A nanobody against an Acidobacteriota archease domain

The binder covers a mixed surface on an archease domain-containing protein from an Acidobacteriota bacterium: a loop near the N terminus, the starts of two helices, and neighbouring strands and turns. All structures and binding outcomes here are computed, and none has been measured.

Target: MYQFFDHTGEELFDSEAQALTDTLTDRTAVREVEQAAVSLQASSLEDLLVEWLNELVYRFEVHQWLTAGTALKIAGDTAGWRLDGTIAGERFDPARHPARVLVKSATYHGLSVTETPDGWRARIIFDI

Starting nanobody: QVQLQESGGGLVQAGGSLRLSCAASGRTDSINMMAWFRQTPGKEREFVAAIVFSLDVTLYADSVKGRLTISRGNAKNTVSLQMNVLKPDDTAVYYCAAGPLSRLDLMDYWGQGTQVTVSS

Computed backbone of the complex, before any changes:
């Protein structure tokens, strides 16, 4: 008998933010020294995920913000899905944060979910 | 094209447990989300819990987090709602719903509902 861990929508969104940070730099070098609020909404959960990741890309491009941690709540009703919460991180510092690749946007294109021995995996394609 | 059948409702004392089940049949290959809603007389139907299959994630209303758990059943296109530490405020008709998108406003298919009654 195998045990599986169910992932909440909030856990998926946090995991994808971590993947984005690791694409931009070494995510282990990003400290949680500042906090910022986030509020988003979309009609579908997939659209909300794309909007979430594109918001983080925007904050990196415009404010040099790197996300290290999140505290998110996703709520739903007939008006749609809402994401509210905080992100914790810091501004990009070239002395501490290696630059890896530039990310222009996140897209739902090619999204897949695969069951593995360690749990479930999801994939988002970043447009570089 | 899709039929949903709920089961498992009933009368239970506060603090007790129930397990609801919903089985989907028919043309189920287009379903991306299955969800539970509940409704009390005179109020709007409210979201309780969902599984979004494309992302393989679960979502919950705040009022039920930690007490209710949605999971896949043993058969394909079956979901269960394990309900623990039930409160009188959980009394409602519970509806299973399914749709092709992860949109709560576009749930194409609905079951007939199953009554859950929690007595004090």
């Amino acid at each position: 008998m195998y045990q599986f861990f169910d992932h909440t929508g909030e856990e998926l969104f946090d995991s994808e933010a971590q993947a984005l940070t690791d694409t931009l730099t070494d995510r282990t070098a990003v400290r949680e020294v500042e906090q910022a609020a986030v509020s988003l909404q979309a009609s579908s959960l997939e659209d909300l995920l794309v909007e979430w990741l594109n918001e983080l890309v925007y904050r990196f491009e415009v404010h040099q913000w790197l996300t290290a941690g999140t505290a998110l709540k996703i709520a739903g009703d007939t008006a749609g899905w809402r994401l509210d919460g905080t992100i914790a991180g810091e501004r990009f510092d070239p002395a501490r944060h290696p630059a890896r690749v530039l990310v222009k946007s996140a897209t739902y294109h090619g999204l897949s979910v695969t069951e593995t021995p360690d749990g479930w995996r999801a994939r988002i394609i970043f447009d570089i | 094209q899709v039929q949903l059948q709920e089961s498992g409702g009933g009368l239970v004392q506060a603090g007790g447990s129930l397990r609801l089940s919903c089985a989907a049949s028919g043309r189920t290959d287009s379903i991306n989300m299955m969800a539970w809603f509940r409704q009390t007389p005179g109020k709007e139907r409210e979201f309780v819990a969902a599984i979004v299959f494309s992302l393989d994630v679960t979502l919950y209303a705040d009022s039920v987090k930690g007490r209710l758990t949605i999971s896949r059943g043993n058969a394909k296109n079956t979901v269960s709602l394990q309900m623990n530490v039930l409160k009188p405020d959980d009394t409602a008709v519970y509806y299973c719903a399914a749709g092709p998108l992860s949109r709560l406003d576009l749930m194409d298919y609905w079951g007939q509902g199953t009554q859950v009654t929690v007595s004090s």

Numbering is sequential along each chain, with no antibody scheme. Binder CDR2 pairs its backbone with target H7 and G9 and reaches the nonpolar L12, L45 and I74. CDR3 lies against target S43 to E46 and the stretch from G76 to W81. Every mutation is in the binder, and each variant is compared with the baseline, the best design so far.

1. With S to Y at position 54, L to F at 59 and S to F at 102, the binder is predicted to bind much worse. No reliable pose emerges. In the baseline both serines hydrogen-bond to target E46, while L59 rests against target L45, I74 and W81. Three aromatic rings may crowd these sites.

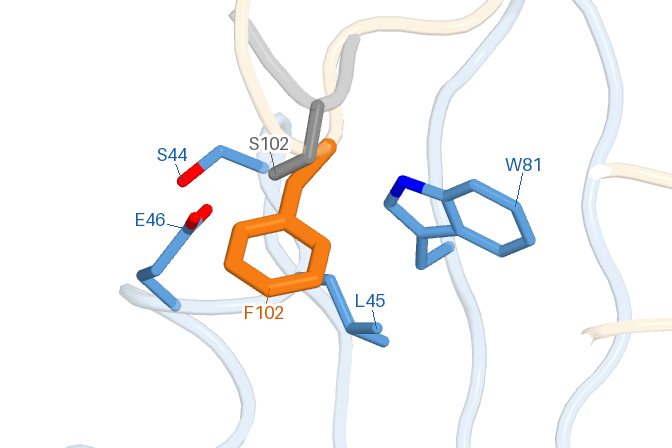
S to F at 102, overlaid on the baseline pose near target L45, E46 and W81, with the old side chain gray, the new orange and target residues blue. Each close-up shows one of several predicted models, with close polar atoms joined by dashes; the text follows the consensus of the predictions, so the two can differ.

2. The mutations are D to V at position 56 and T to N at 58, both in CDR2, and predicted binding improves. D56 only grazes target H7, whereas V56 packs against target V113. N58 keeps the backbone hydrogen bonds to target H7 and G9. Replacing a charge beside nonpolar surface is a plausible cause, though neither mutation is isolated. This becomes the baseline.

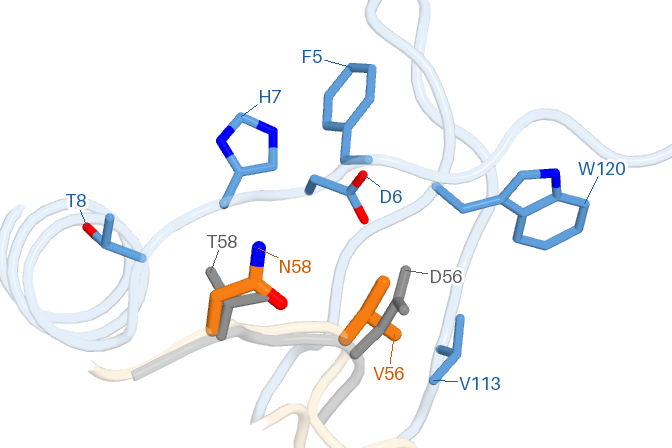
D to V at 56 and T to N at 58, near target F5, H7 and V113.

3. After V to T at position 56, L to Y at 59 and S to T at 102, modelled binding drops sharply. The complex cannot be placed with confidence. T56 would bring a hydroxyl toward target V113, Y59 needs more room beside target W81, and T102 adds a branch at a hydrogen-bonded site. Any could be responsible.

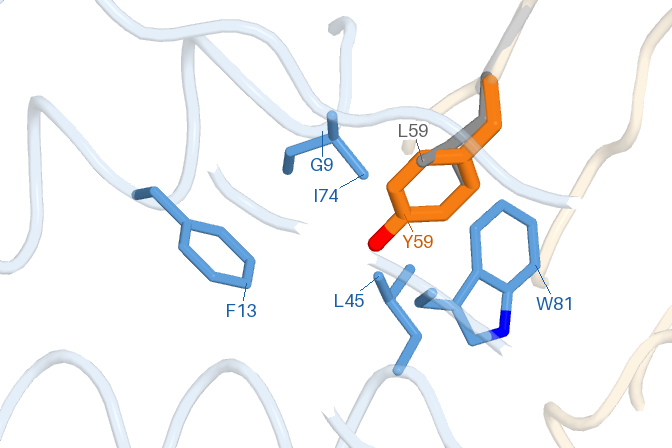
L to Y at 59, overlaid on the baseline pose near target L45, I74 and W81.

4. For N to T at position 58, L to R at 101 and L to P at 104, predicted engagement strengthens. The restored T58 keeps the backbone pairing and adds packing on target F5. In CDR3, P104 retains target G76 and W81 and trades D77 for G80, perhaps also stiffening the loop. Binder M33 gains contact with target W81. Neither residue at 101 touches the target consistently. All three mutations carry forward.

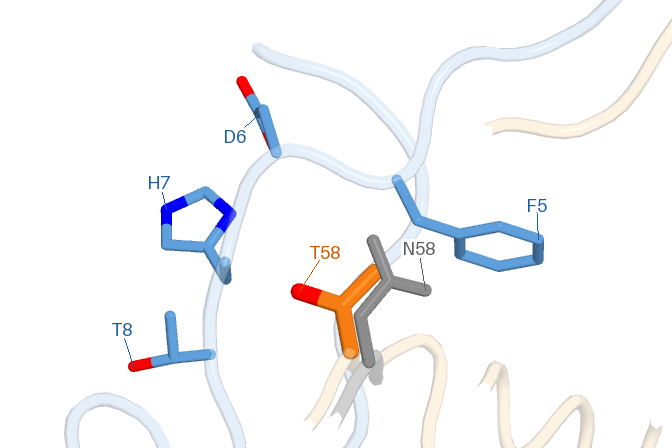
N to T at 58, near target F5, H7 and T8.

5. With L to M at position 59, R to N at 103 and P to A at 104, the binder is expected to bind far less well. Its pose is uncertain. The shorter N103 and A104 may cover less of target S43, S44 and W81, and flexible M59 may fit the leucine's site poorly.

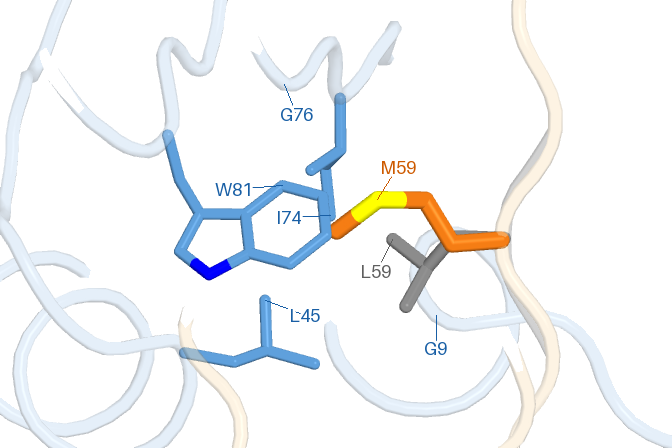
L to M at 59, overlaid on the baseline pose near target L45, I74 and W81.

6. This variant has T to S at position 58, P to T at 104 and D to G at 105, and computed binding worsens greatly. S58 keeps the backbone pairing but loses target F5, as do binder I51, F53 and R72. G105 only brushes target T78, where D105 packs. T104 keeps target W81 and hydrogen-bonds to the target's D77 backbone, and binder V56 and Y60 gain backbone bonds. These gains apparently cannot offset the lost packing.

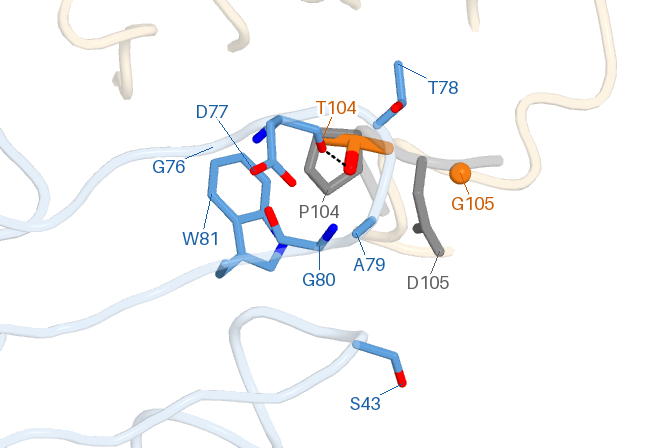
P to T at 104 and D to G at 105, near target D77, T78 and W81.

7. After F to L at position 53, P to Y at 104 and D to Y at 105, predicted binding falls steeply. No dependable pose is found. The variant removes a ring that packs on target F5 and adds two beside the target's G76 to W81 turn, where space may be short.

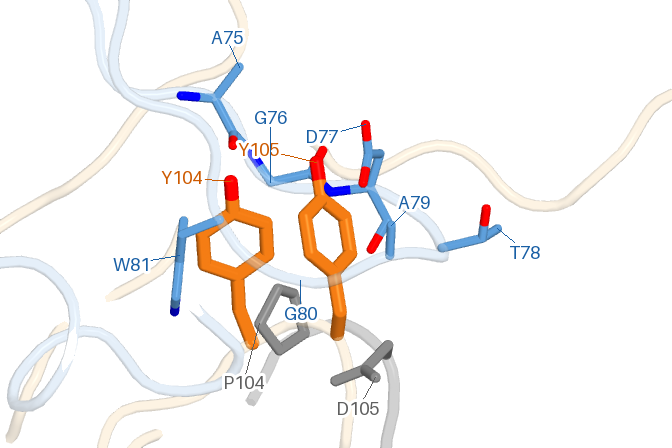
P to Y at 104 and D to Y at 105, overlaid on the baseline pose near target G76, T78 and W81.

8. For N to D at position 32 in CDR1, S to D at 54 and T to I at 58, modelled engagement weakens markedly. The pose is unresolved. Baseline N32 and S54 both hydrogen-bond to target E46, and two carboxylates would probably repel it instead. The effect of I58 beside target F5 cannot be separated.

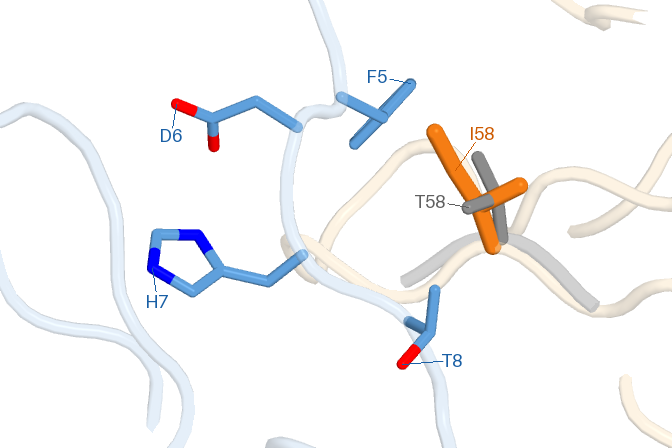
T to I at 58, overlaid on the baseline pose near target F5 and H7.

9. With T to Q at position 58, R to F at 103 and P to H at 104, the binder is predicted to bind much more weakly. No convincing complex forms. Longer Q58 may disturb the packing on target F5, while the new rings may fit poorly against target S43, S44 and W81.

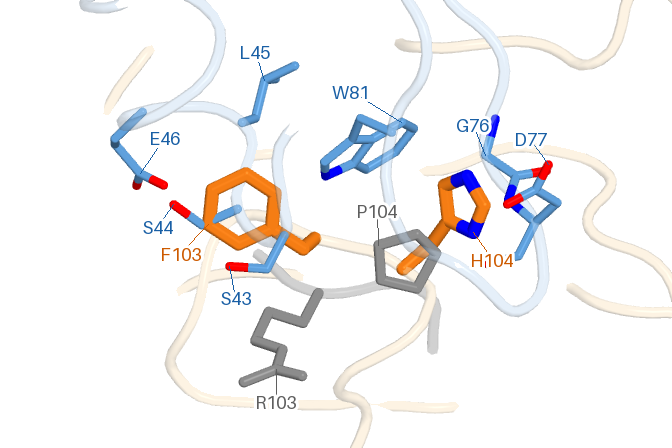
R to F at 103 and P to H at 104, overlaid on the baseline pose near target S43, S44 and W81.

10. The mutations are V to D at position 56 and R to H at 103, and predicted binding deteriorates badly. The pose is unreliable. Baseline V56 now packs among target F5, V113 and W120, a poor environment for a charge. H103 also replaces the arginine lying on target S43 and S44, so the cause remains open.

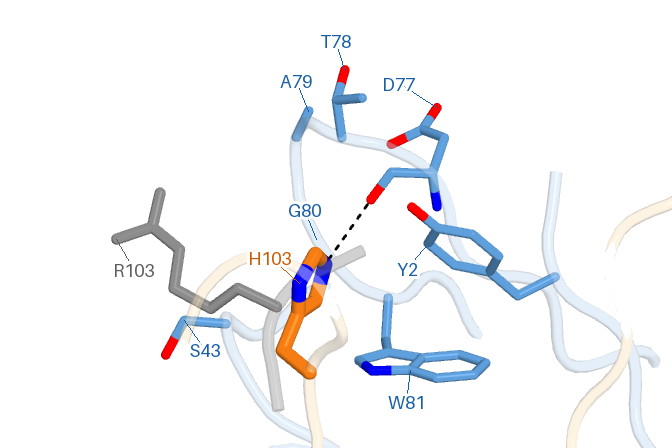
R to H at 103, near target S43, A79 and G80.

11. After S to R at position 54, L to K at 55 and S to M at 102, computed binding plunges. No pose is trustworthy. L55 nestles among target L12, L45, E46, L111 and A122, a mostly nonpolar site likely to disfavor lysine. Both serine hydroxyls near target E46 also disappear.

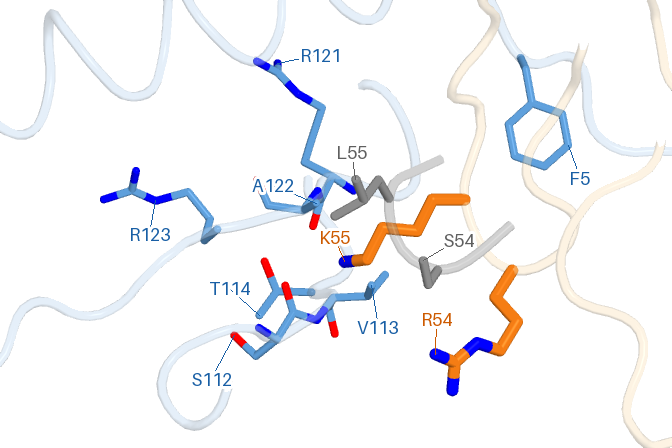
S to R at 54 and L to K at 55, overlaid on the baseline pose near target F5, V113 and A122.

12. For V to W at position 56, R to L at 103 and P to S at 104, predicted engagement wanes severely. The binder has no well-defined placement. Tryptophan may be too large for the space between target F5, V113 and W120, though the CDR3 mutations could also upset packing on target S43 and W81.

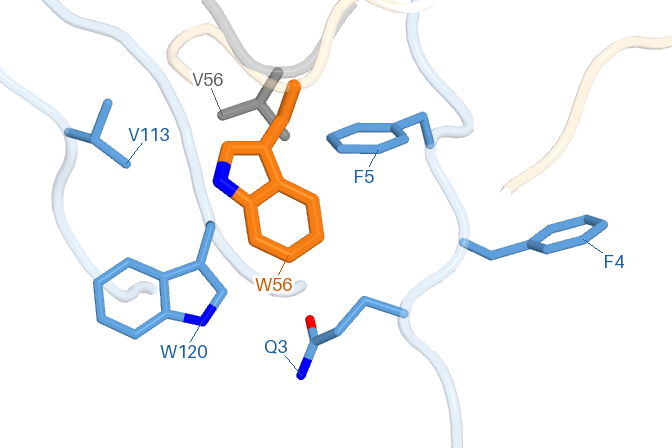
V to W at 56, overlaid on the baseline pose near target F5, V113 and W120.

13. With V to K at position 56, S to T at 102 and R to F at 103, the binder is expected to bind far worse. Its position is again uncertain. K56 brings a charge to the nonpolar patch. S102 hydrogen-bonds to target L45, E46 and W81, and even an added methyl may disturb that network.

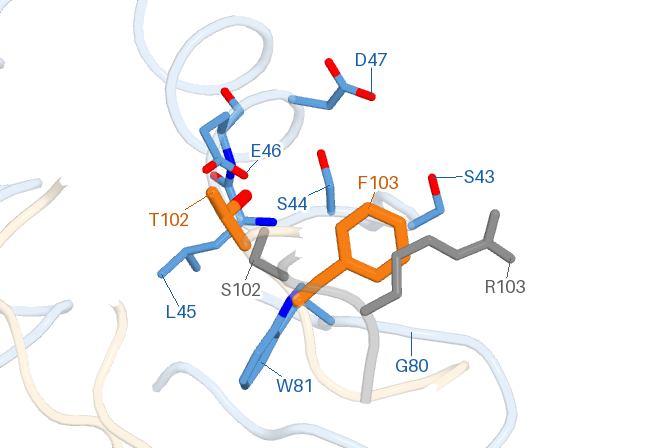
S to T at 102 and R to F at 103, overlaid on the baseline pose near target S43, L45 and E46.

14. This variant has V to D at position 56 and D to G at 105, and modelled binding worsens substantially. D56 gives up target F5, V113 and W120 and merely skims H7. Binder I51 and F53 lose target F5, and binder L55 loses target L111, suggesting that the charge loosens neighbouring packing. G105 keeps only faint contact with target D77 and T78.

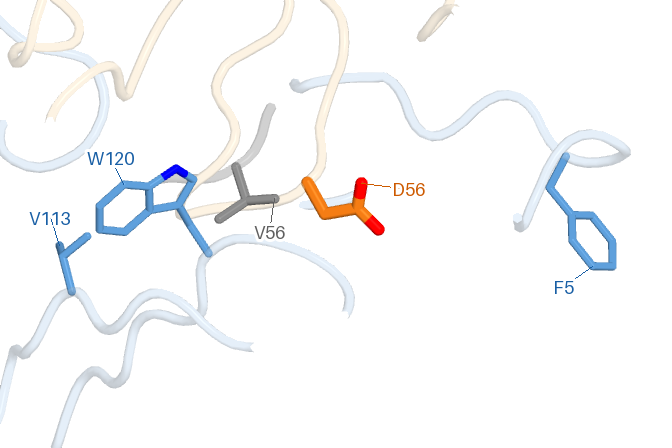
V to D at 56, near target F5, V113 and W120.

15. After L to V at position 59, R to H at 103 and D to G at 105, predicted binding rises. V59 keeps target I74 and W81 but releases G9 and L45. H103 keeps target S43 and exchanges S44 for A79 and G80. G105 hardly touches the target, while binder P104 gains target D77 and binder F47 loses target G76. These exchanges do not clearly explain the gain. All three carry forward, and their acceptance points to D56 as the likely problem in variants 10 and 14.

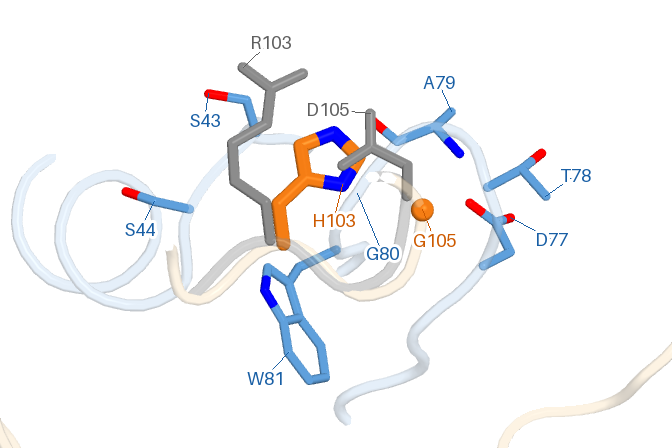
R to H at 103 and D to G at 105, near target S43, T78, A79 and G80.

16. For I to T at position 51, S to H at 54 and T to Y at 58, computed engagement declines sharply. T51 loses target F5, and Y58 packs on target F4 instead of F5 while keeping the backbone pairing. H54 hydrogen-bonds to target Y108 in place of E46, and binder V59 loses target I74. The substitute contacts appear insufficient.

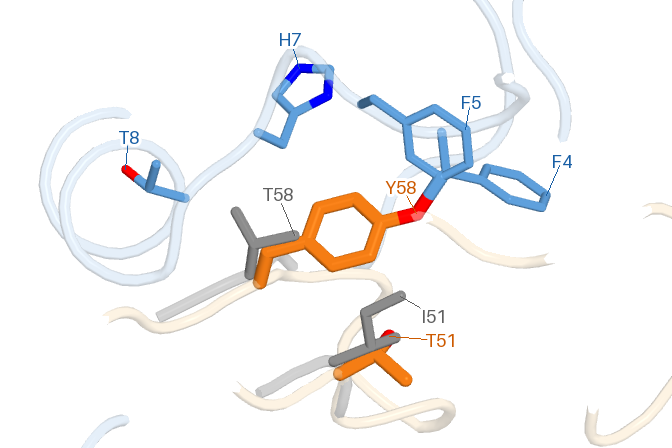
I to T at 51 and T to Y at 58, near target F4, F5 and H7.

Variant 15 is the best overall. It differs from the start by V56, V59, R101, H103, P104 and G105, and is predicted to bind far better, with a confidently modelled interface.

Final design: QVQLQESGGGLVQAGGSLRLSCAASGRTDSINMMAWFRQTPGKEREFVAAIVFSLVVTVYADSVKGRLTISRGNAKNTVSLQMNVLKPDDTAVYYCAAGPRSHPGLMDYWGQGTQVTVSS

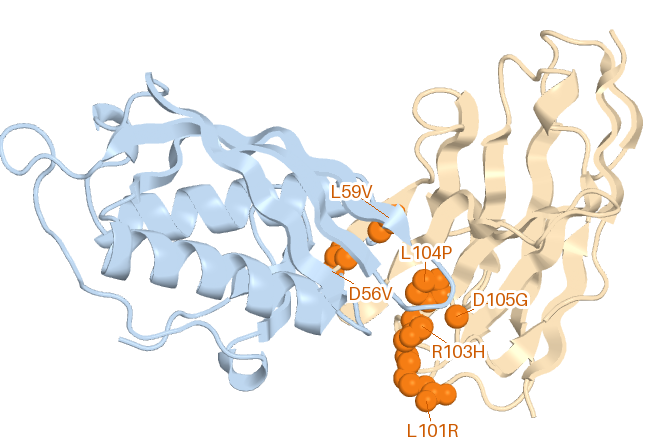
The whole final complex, with the target pale blue, the binder pale orange and side chains that differ from the start as orange spheres.

The predictions favor a binder whose CDR2 pairs with the backbone at target H7 and G9 and packs snugly around it. That means I51, F53 and T58 on target F5, leucine at 55 toward target L12 and L45, a small nonpolar residue at 56 toward target V113 and W120, and valine or leucine at 59 on target I74 and W81. Target E46 suits neutral hydrogen-bond donors, supplied by N32, S54 and S102. Compact H103 and P104 cover the target's turn by G80, while framework D62 and K65 form salt bridges with target K73 and E10. The predictions disfavor charge at 55 or 56, acids facing target E46, larger residues at 54 or 102, aromatics at 59 or 104, and lost packing on target F5. These preferences are inferred, since every variant changes several positions at once.